# Mutating a nanobody against a TfoX/Sxy family protein

A glycine sat partway along a helix, a residue with no side chain in a stretch rich in leucines and alanines. It marked our site on the target, a TfoX/Sxy family protein from a Rhodocyclaceae bacterium. Every structure and binding outcome here was computed by a model, and none was measured in the laboratory.

The target sequence was: MSAPAPNTGPLEHLPNLGPKSAAWLAQVGIRDTATLRALGVEEALRRLLAAGMNPSLNLAYALHAGLDGRHWQSLGPEERSGLILLMDGLRAARRDAAADRAD

The starting nanobody was: EVQLVESGGGLVQPGGSLRLSCAASGYNLSDYINGWYRQAPGKGREFVAAIFSGGEITYADSVKGRFTISRDNSKNTVYLQMNSLRAEDTAVYYCAALERGYSLRAYWGQGTQVTVSS

Computed backbone of the complex, before any changes:
């Protein structure tokens, strides 16, 4: 089956997603593939960062590729570059928010 | 097709200013996360600034207070205003756009050279 995975199922069934990452997502209200697909990768990563977790770039790759039914190693250069930009921007936003609170 | 074209680079003295432009075509810029990266000779590509589709702006610590990212959605153009330029800001500057939603693909310009030198 080369089509994207159905909207149902536990997150652990997505390629490349381990139990630690699934547990992090569950803590921020993302418990299945349908919810992850509805919110999207950007919002999922925002929630993880806002909750004080440290999602890796590999997690970002895994989420995006997994929703498409692919292994993260199959991601092309444009997709990888996009996830790098997304993570760089979101991490910088969290650093700014943390600096403001330290005042 | 999405295309990004940078302009505004050049040679400038330390303390000077430049404004880079990144003209986008093929998509509505408001649906993207827009960013600037730079690459100095012999170094890796370094994050400079991003502006999210909702208007949230972030900067690398090394440029905060000196650089300003902005966009004009009516002209489909992203800007980087660079003030108080230093020799270490010398690099090729690349604009980037990340399409939001399912695709999450980034598009990159060809780069524009900024040289800060007396």
């Amino acid at each position: 089956m080369s089509a994207p995975a159905p909207n149902t199922g536990p997150l652990e069934h997505l390629p490349n997603l381990g139990p630690k990452s699934a547990a992090w997502l569950a803590q921020v209200g993302i418990r299945d593939t349908a919810t992850l697909r509805a919110l999207g990768v950007e919002e999922a990563l925002r929630r993880l960062l806002a909750a004080g977790m440290n999602p890796s770039l590999n997690l970002a790759y895994a989420l995006h590729a997994g929703l498409d039914g692919r292994h993260w190693q199959s991601l092309g250069p444009e997709e990888r570059s996009g996830l790098i930009l997304l993570m760089d921007g979101l991490r910088a936003a969290r650093r700014d928010a943390a600096a403001d609170r330290a005042d | 097709e999405v295309q990004l074209v940078e302009s505004g680079g050049g040679l400038v003295q330390p303390g000077g200013s430049l404004r880079l432009s990144c003209a986008a075509s093929g998509y509505n810029l408001s649906d993207y996360i827009n960013g600037w990266y730079r690459q100095a000779p012999g170094k890796g590509r370094e994050f400079v600034a991003a502006i999210f589709s909702g208007g949230e702006i972030t900067y690398a610590d090394s440029v905060k207070g000196r650089f300003t990212i902005s966009r004009d959605n009516s002209k489909n153009t992203v800007y980087l205003q660079m003030n108080s330029l230093r020799a270490e800001d010398t690099a090729v500057y690349y604009c980037a756009a990340l399409e939001r939603g399912y695709s999450l693909r980034a598009y990159w310009g060809q780069g524009t050279q900024v040289t800060v030198s007396s």

Numbering ran sequentially along each chain, rather than by an antibody scheme, which made that glycine the target's Gly89. The nanobody's CDR2 loop and framework lay along its helix, while CDR3 reached toward target Val41, His64 and Glu78. All mutations were in the nanobody, and each variant was built from and compared with the best design so far, which I will call the reference.

1. We began with threonine 58 to lysine in CDR2 and leucine 98 to valine in CDR3, and predicted affinity increased. The threonine had rested on target Ala92 and Ala93, whereas the longer lysine donated hydrogen bonds to the backbone of Gly89, Leu90 and Ala92. The valine stayed against target Gly82 and Leu85 but let go of Leu86. Either mutation could have brought the gain, and both were carried forward.

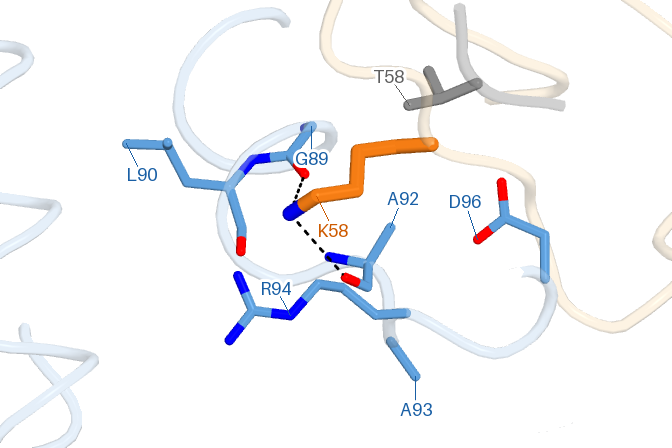
Threonine 58 to lysine near target Gly89, Leu90 and Ala92, with the old side chain gray, the new one orange and target residues blue. Here and below, any dashes link polar atoms that lie close in one sampled model; the text follows the consensus of the predictions, so the two can differ.

2. Isoleucine 33 to asparagine in CDR1, with tyrosine 102 to arginine in CDR3, was predicted to bind worse. Position 33 traded nonpolar contact with target Leu85 for a hydrogen bond to Glu42, and position 102 lost its hydrogen bond to target Asp68. The new bond apparently did not cover the losses, so the reference stood.

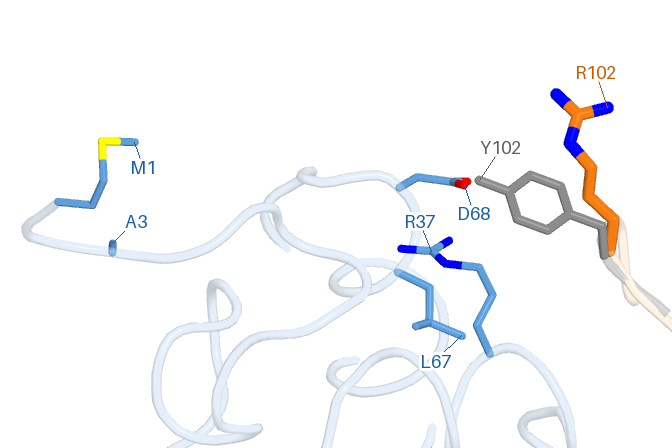
Tyrosine 102 to arginine, beside target Leu67 and Asp68.

3. Valine 98 to proline and tyrosine 102 to serine were together predicted to be very harmful. The model could not place this variant with confidence, leaving no new contacts to read. Proline restricts the backbone and may have distorted CDR3 where it met target Gly82 and Leu85.

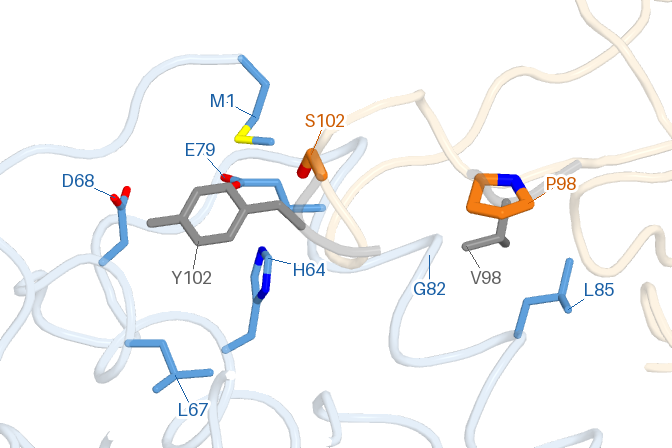
Valine 98 to proline and tyrosine 102 to serine, overlaid on the reference pose near target Leu85 and Asp68.

4. Next came valine 98 to glutamine, tyrosine 102 to arginine and arginine 105 to glycine, a CDR3 variant far inferior by the score. No reliable complex emerged. A polar amide beside target Leu85 may have been costly, as may removing the side chain that had leaned on target Glu78.

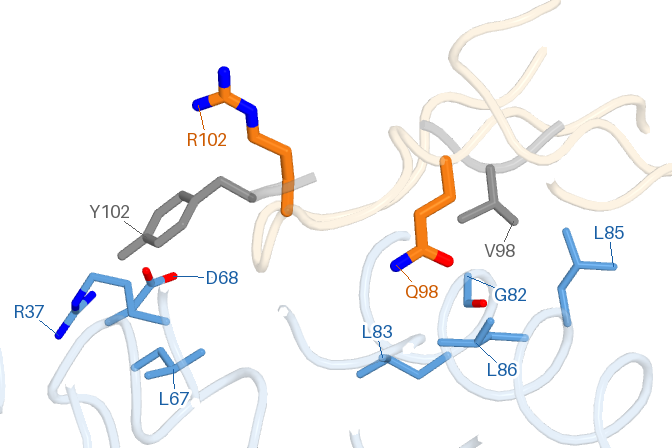
Valine 98 to glutamine and tyrosine 102 to arginine, with target Gly82, Leu85 and Asp68.

5. Alanine 96 to tyrosine and serine 103 to threonine, both in CDR3, were predicted to be harmless, though no improvement. The tyrosine settled against target Leu85, which the alanine had only grazed. However, hydrogen bonds to target His64 and Asp88 disappeared, along with a salt bridge to Glu42. Gains and losses perhaps cancelled, and neither mutation was kept.

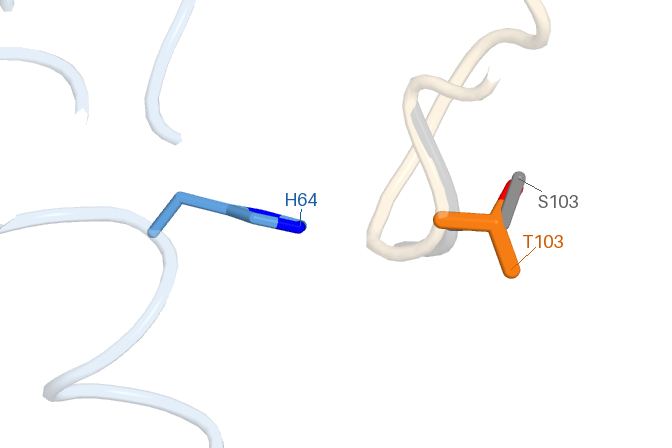
Serine 103 to threonine, next to target His64.

6. With glutamate 56 to tyrosine in CDR2 and tyrosine 102 to lysine, predicted affinity decreased sharply. The glutamate had formed salt bridges with target Arg46 and Arg94, which a neutral ring could not reproduce. That was a plausible cause, although the new arrangement was too uncertain to inspect.

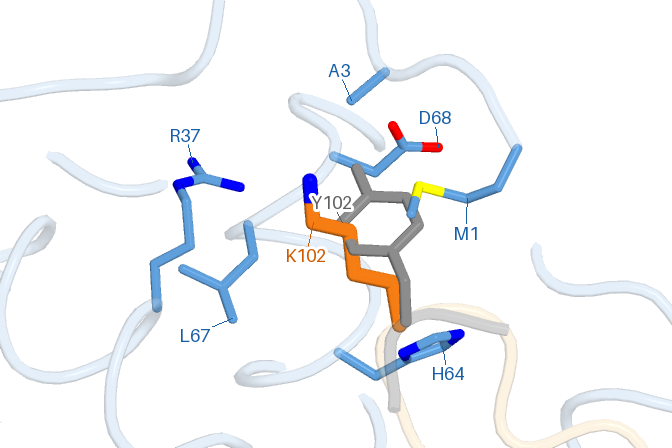
Tyrosine 102 to lysine, superimposed on the reference pose near target His64 and Asp68.

7. Phenylalanine 52 to histidine and tyrosine 59 to histidine, both in CDR2, gave a variant predicted to bind far more weakly. The phenylalanine had covered target Gly89 and Leu90, while the tyrosine had hardly reached the target. With no dependable structure, I could only suspect that histidine was too polar for position 52.

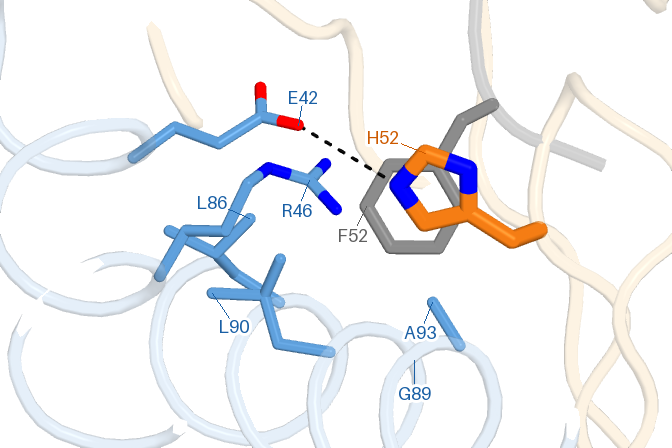
Phenylalanine 52 to histidine, among target Glu42, Arg46, Gly89 and Leu90.

8. Serine 103 to threonine, now with arginine 105 to methionine, was inferior by the score. The methionine kept contact with target Glu78 and added Glu79. As in variant 5, position 103 lost its backbone hydrogen bond to target His64, and the nanobody's Arg100 lost its salt bridge to Glu42. The repetition suggested that branched threonine shifted the loop, even though the nanobody's Tyr102 picked up a bond to His64.

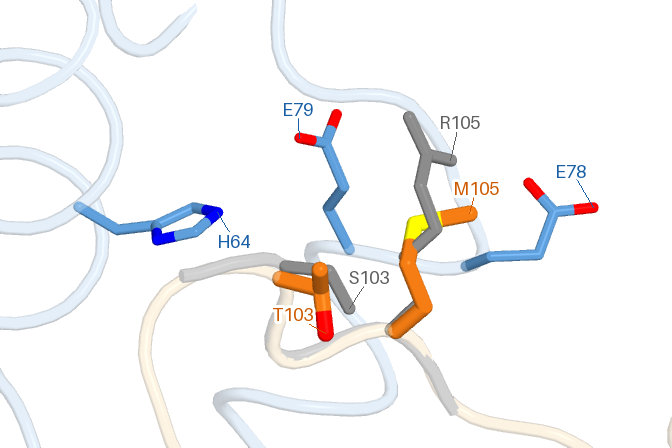
Serine 103 to threonine and arginine 105 to methionine, with target His64, Glu78 and Glu79.

9. Isoleucine 33 to aspartate with tyrosine 102 to leucine was predicted to bind much worse. The binding geometry was unresolved. As in variant 2, a polar group had replaced a nonpolar partner of target Leu85, probably a poor exchange, but position 102 had changed both times too.

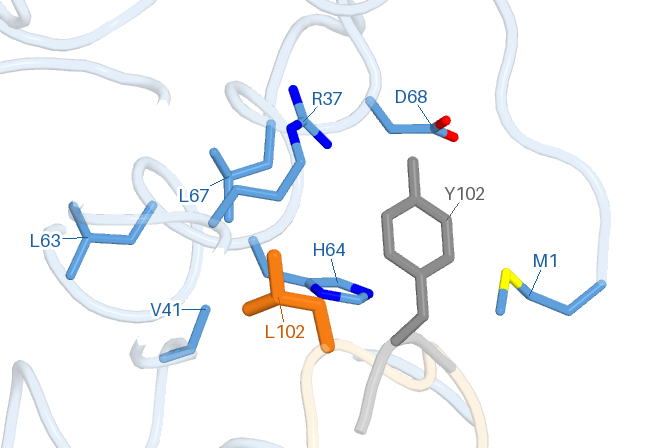
Tyrosine 102 to leucine, laid onto the reference pose by target His64, Leu67 and Asp68.

10. For tyrosine 102 to phenylalanine and alanine 106 to methionine in CDR3, predicted affinity decreased steeply. The alanine had sat against target Ser81, its backbone hydrogen-bonded to that of Glu78. Such a close approach may have left no room for methionine. Phenylalanine also lacked the tyrosine's hydroxyl, and no trustworthy complex was available to help separate the effects.

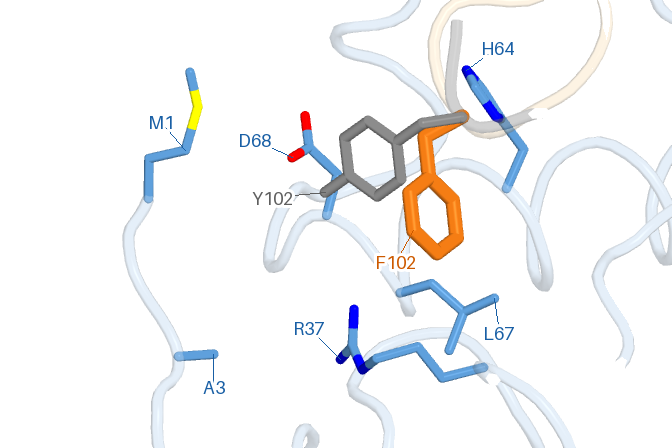
Tyrosine 102 to phenylalanine, near target His64 and Asp68.

11. Glutamate 56 to lysine with serine 103 to histidine was predicted to be strongly harmful. The model found no convincing fit. A positive charge facing target Arg46 and Arg94 would be expected to turn attraction into repulsion, and the histidine may also have disturbed the loop at target His64.

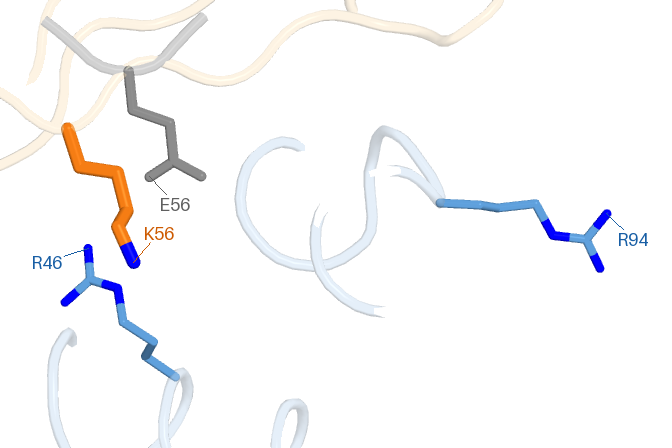
Glutamate 56 to lysine, with target Arg46 and Arg94.

12. Phenylalanine 52 to leucine, valine 98 to alanine and tyrosine 102 to lysine gave a variant predicted to bind more tightly. Leucine still covered target Gly89 and Leu90, while alanine only brushed Gly82 and Leu85. Position 102 exchanged target Asp68 for a backbone hydrogen bond to His64, so the Asp68 contact was evidently dispensable here. Target Glu42 lost its salt bridge but gained hydrogen bonds from the nanobody's Ser53, perhaps because smaller side chains let CDR2 settle differently. All three mutations entered the reference.

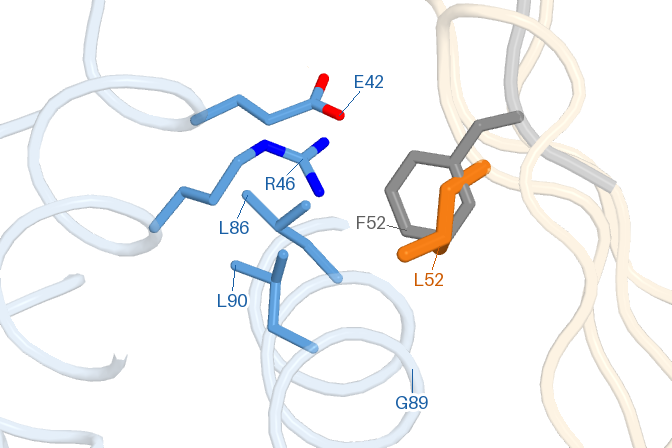
Phenylalanine 52 to leucine, beside target Glu42, Gly89 and Leu90.

13. Glycine 35 to leucine in CDR1, with tyrosine 59 to valine, was far inferior by the score. The leucine and several other nanobody residues gained contact with target Leu85, but CDR3 lost its backbone hydrogen bonds to His64 and Glu78. Position 59 also drew back from target Arg95. Added bulk may have levered the nanobody out of position.

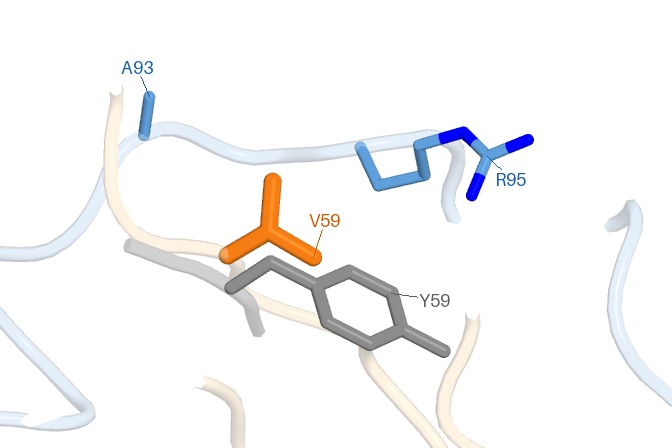
Tyrosine 59 to valine, near target Ala93 and Arg95.

14. Glycine 35 to isoleucine with alanine 50 to tyrosine in CDR2 was predicted to bind far worse. Both small residues had skimmed target Leu85, and the alanine also Gly89. The variant could not be positioned reliably, but larger side chains plausibly took space that the target helix needed.

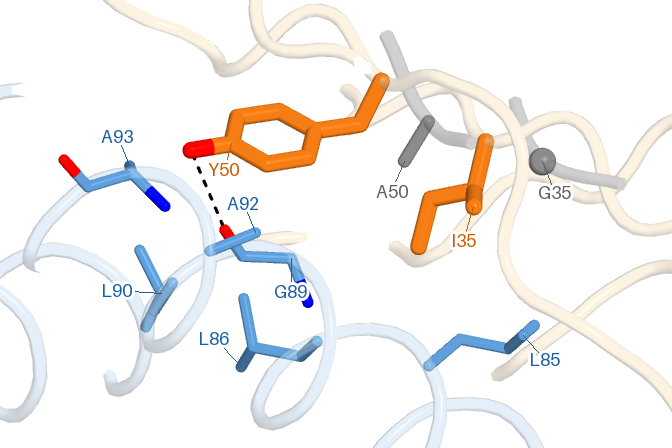
Glycine 35 to isoleucine and alanine 50 to tyrosine, with target Leu85 and Gly89.

15. After lysine 58 to glutamine and alanine 96 to tyrosine, predicted affinity decreased greatly. The lysine had bonded to the target backbone around Gly89, and the alanine had lain near Leu85. The same tyrosine had been tolerated in variant 5, though in different company, and the uncertain structure left the cause open.

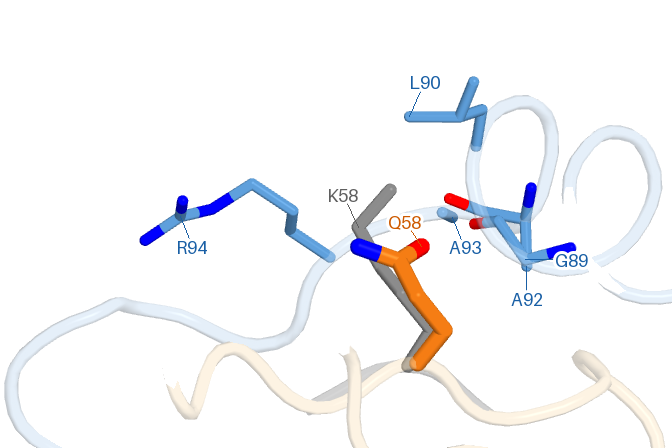
Lysine 58 to glutamine, overlaid on the reference pose at target Gly89, Leu90 and Ala92.

16. Leucine 52 to glutamate, isoleucine 57 to valine and alanine 98 to leucine were together predicted to be very harmful. No credible pose resulted. The isoleucine, in CDR2, had scarcely met the target, so likelier causes were a charge facing target Gly89 and Leu90, or renewed bulk beside Leu85.

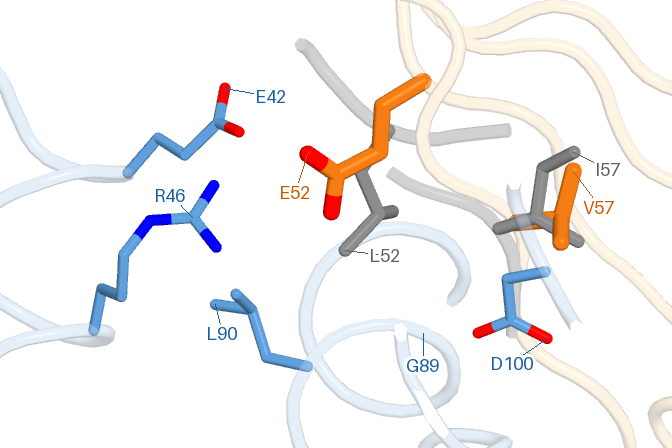
Leucine 52 to glutamate and isoleucine 57 to valine, laid onto the reference pose with target Gly89, Leu90 and Asp100.

17. Alanine 50 to proline with leucine 52 to tyrosine was predicted to bind much more weakly. Both positions had faced target Gly89, and their new contacts could not be established. Proline may have strained the strand leading into CDR2, or the tyrosine's hydroxyl may have suited the nonpolar patch poorly.

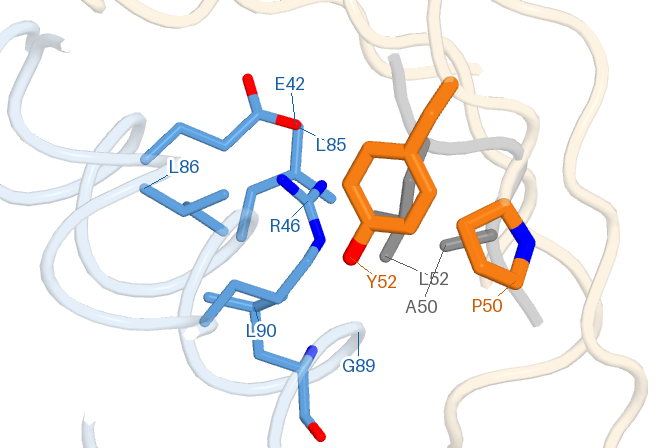
Alanine 50 to proline and leucine 52 to tyrosine, near target Leu85, Gly89 and Leu90.

18. Serine 53 to lysine and glutamate 56 to phenylalanine made a CDR2 variant far inferior by the score. The serine's hydrogen bonds to target Glu42 vanished, and the lysine formed no salt bridge in return. The phenylalanine gave up the bridges to target Arg46 and Arg94 and found no lasting partner. Either loss could have contributed.

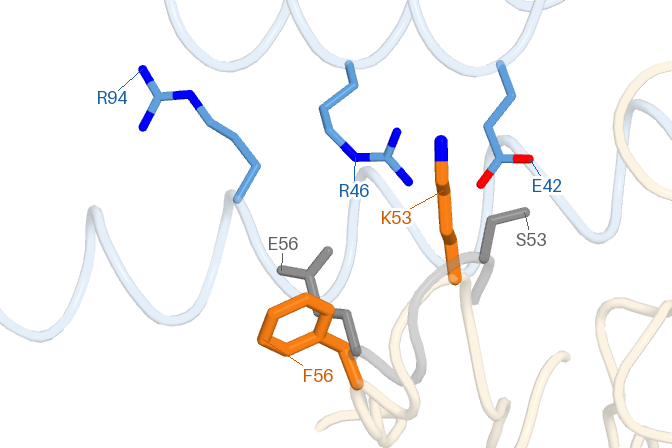
Serine 53 to lysine and glutamate 56 to phenylalanine, with target Glu42, Arg46 and Arg94.

19. Serine 53 to glycine with lysine 58 to valine was predicted to bind better. Both positions gave up their hydrogen bonds, but the compact valine lay against target Gly89, Ala92 and Ala93, a natural match for that nonpolar surface. Salt bridges returned from the nanobody's Lys64 to target Asp96 and from its Arg100 to target Glu42. These gains apparently outweighed the lost bonds and some lost packing nearby, and both mutations were kept.

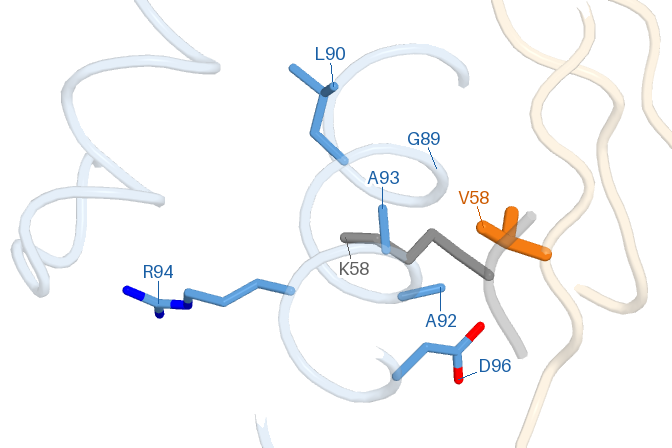
Lysine 58 to valine, beside target Gly89, Ala92 and Ala93.

Variant 19 was the best overall, predicted to bind far better than the start, with moderate confidence in its modelled interface. It differed from the starting nanobody by carrying Leu52, Gly53, Val58, Ala98 and Lys102.

Its sequence was: EVQLVESGGGLVQPGGSLRLSCAASGYNLSDYINGWYRQAPGKGREFVAAILGGGEIVYADSVKGRFTISRDNSKNTVYLQMNSLRAEDTAVYYCAAAERGKSLRAYWGQGTQVTVSS

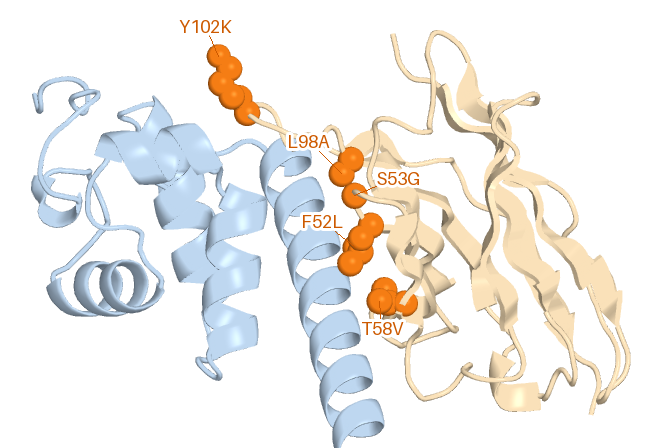
The final complex, with the target pale blue, the nanobody pale orange and side chains that differ from the start as orange spheres.

So what did this target want from a binder? Mutations always came in groups, so each preference was an inference. Along the target helix from Leu85 to Ala93, the predictions favored modest nonpolar side chains, namely the nanobody's Ile33, Leu52 and Val58, with small residues at 35, 50 and 98. Framework aromatics completed that surface, with Tyr37 and Phe47 at target Asp88 and Trp108 at target Ser81.

Around it, they favored complementary charges, pairing the nanobody's Glu56, Lys64 and Arg100 with target Arg46, Asp96 and Glu42, respectively. In CDR3 they favored keeping Ser103 and Ala106, with their backbone hydrogen bonds to target His64 and Glu78, while Leu104 covered target Val41. They disfavored variants that removed the acid at 56, put polar groups at 33 or 52, introduced proline at 50 or 98, or added bulk at 35, 50 or 106.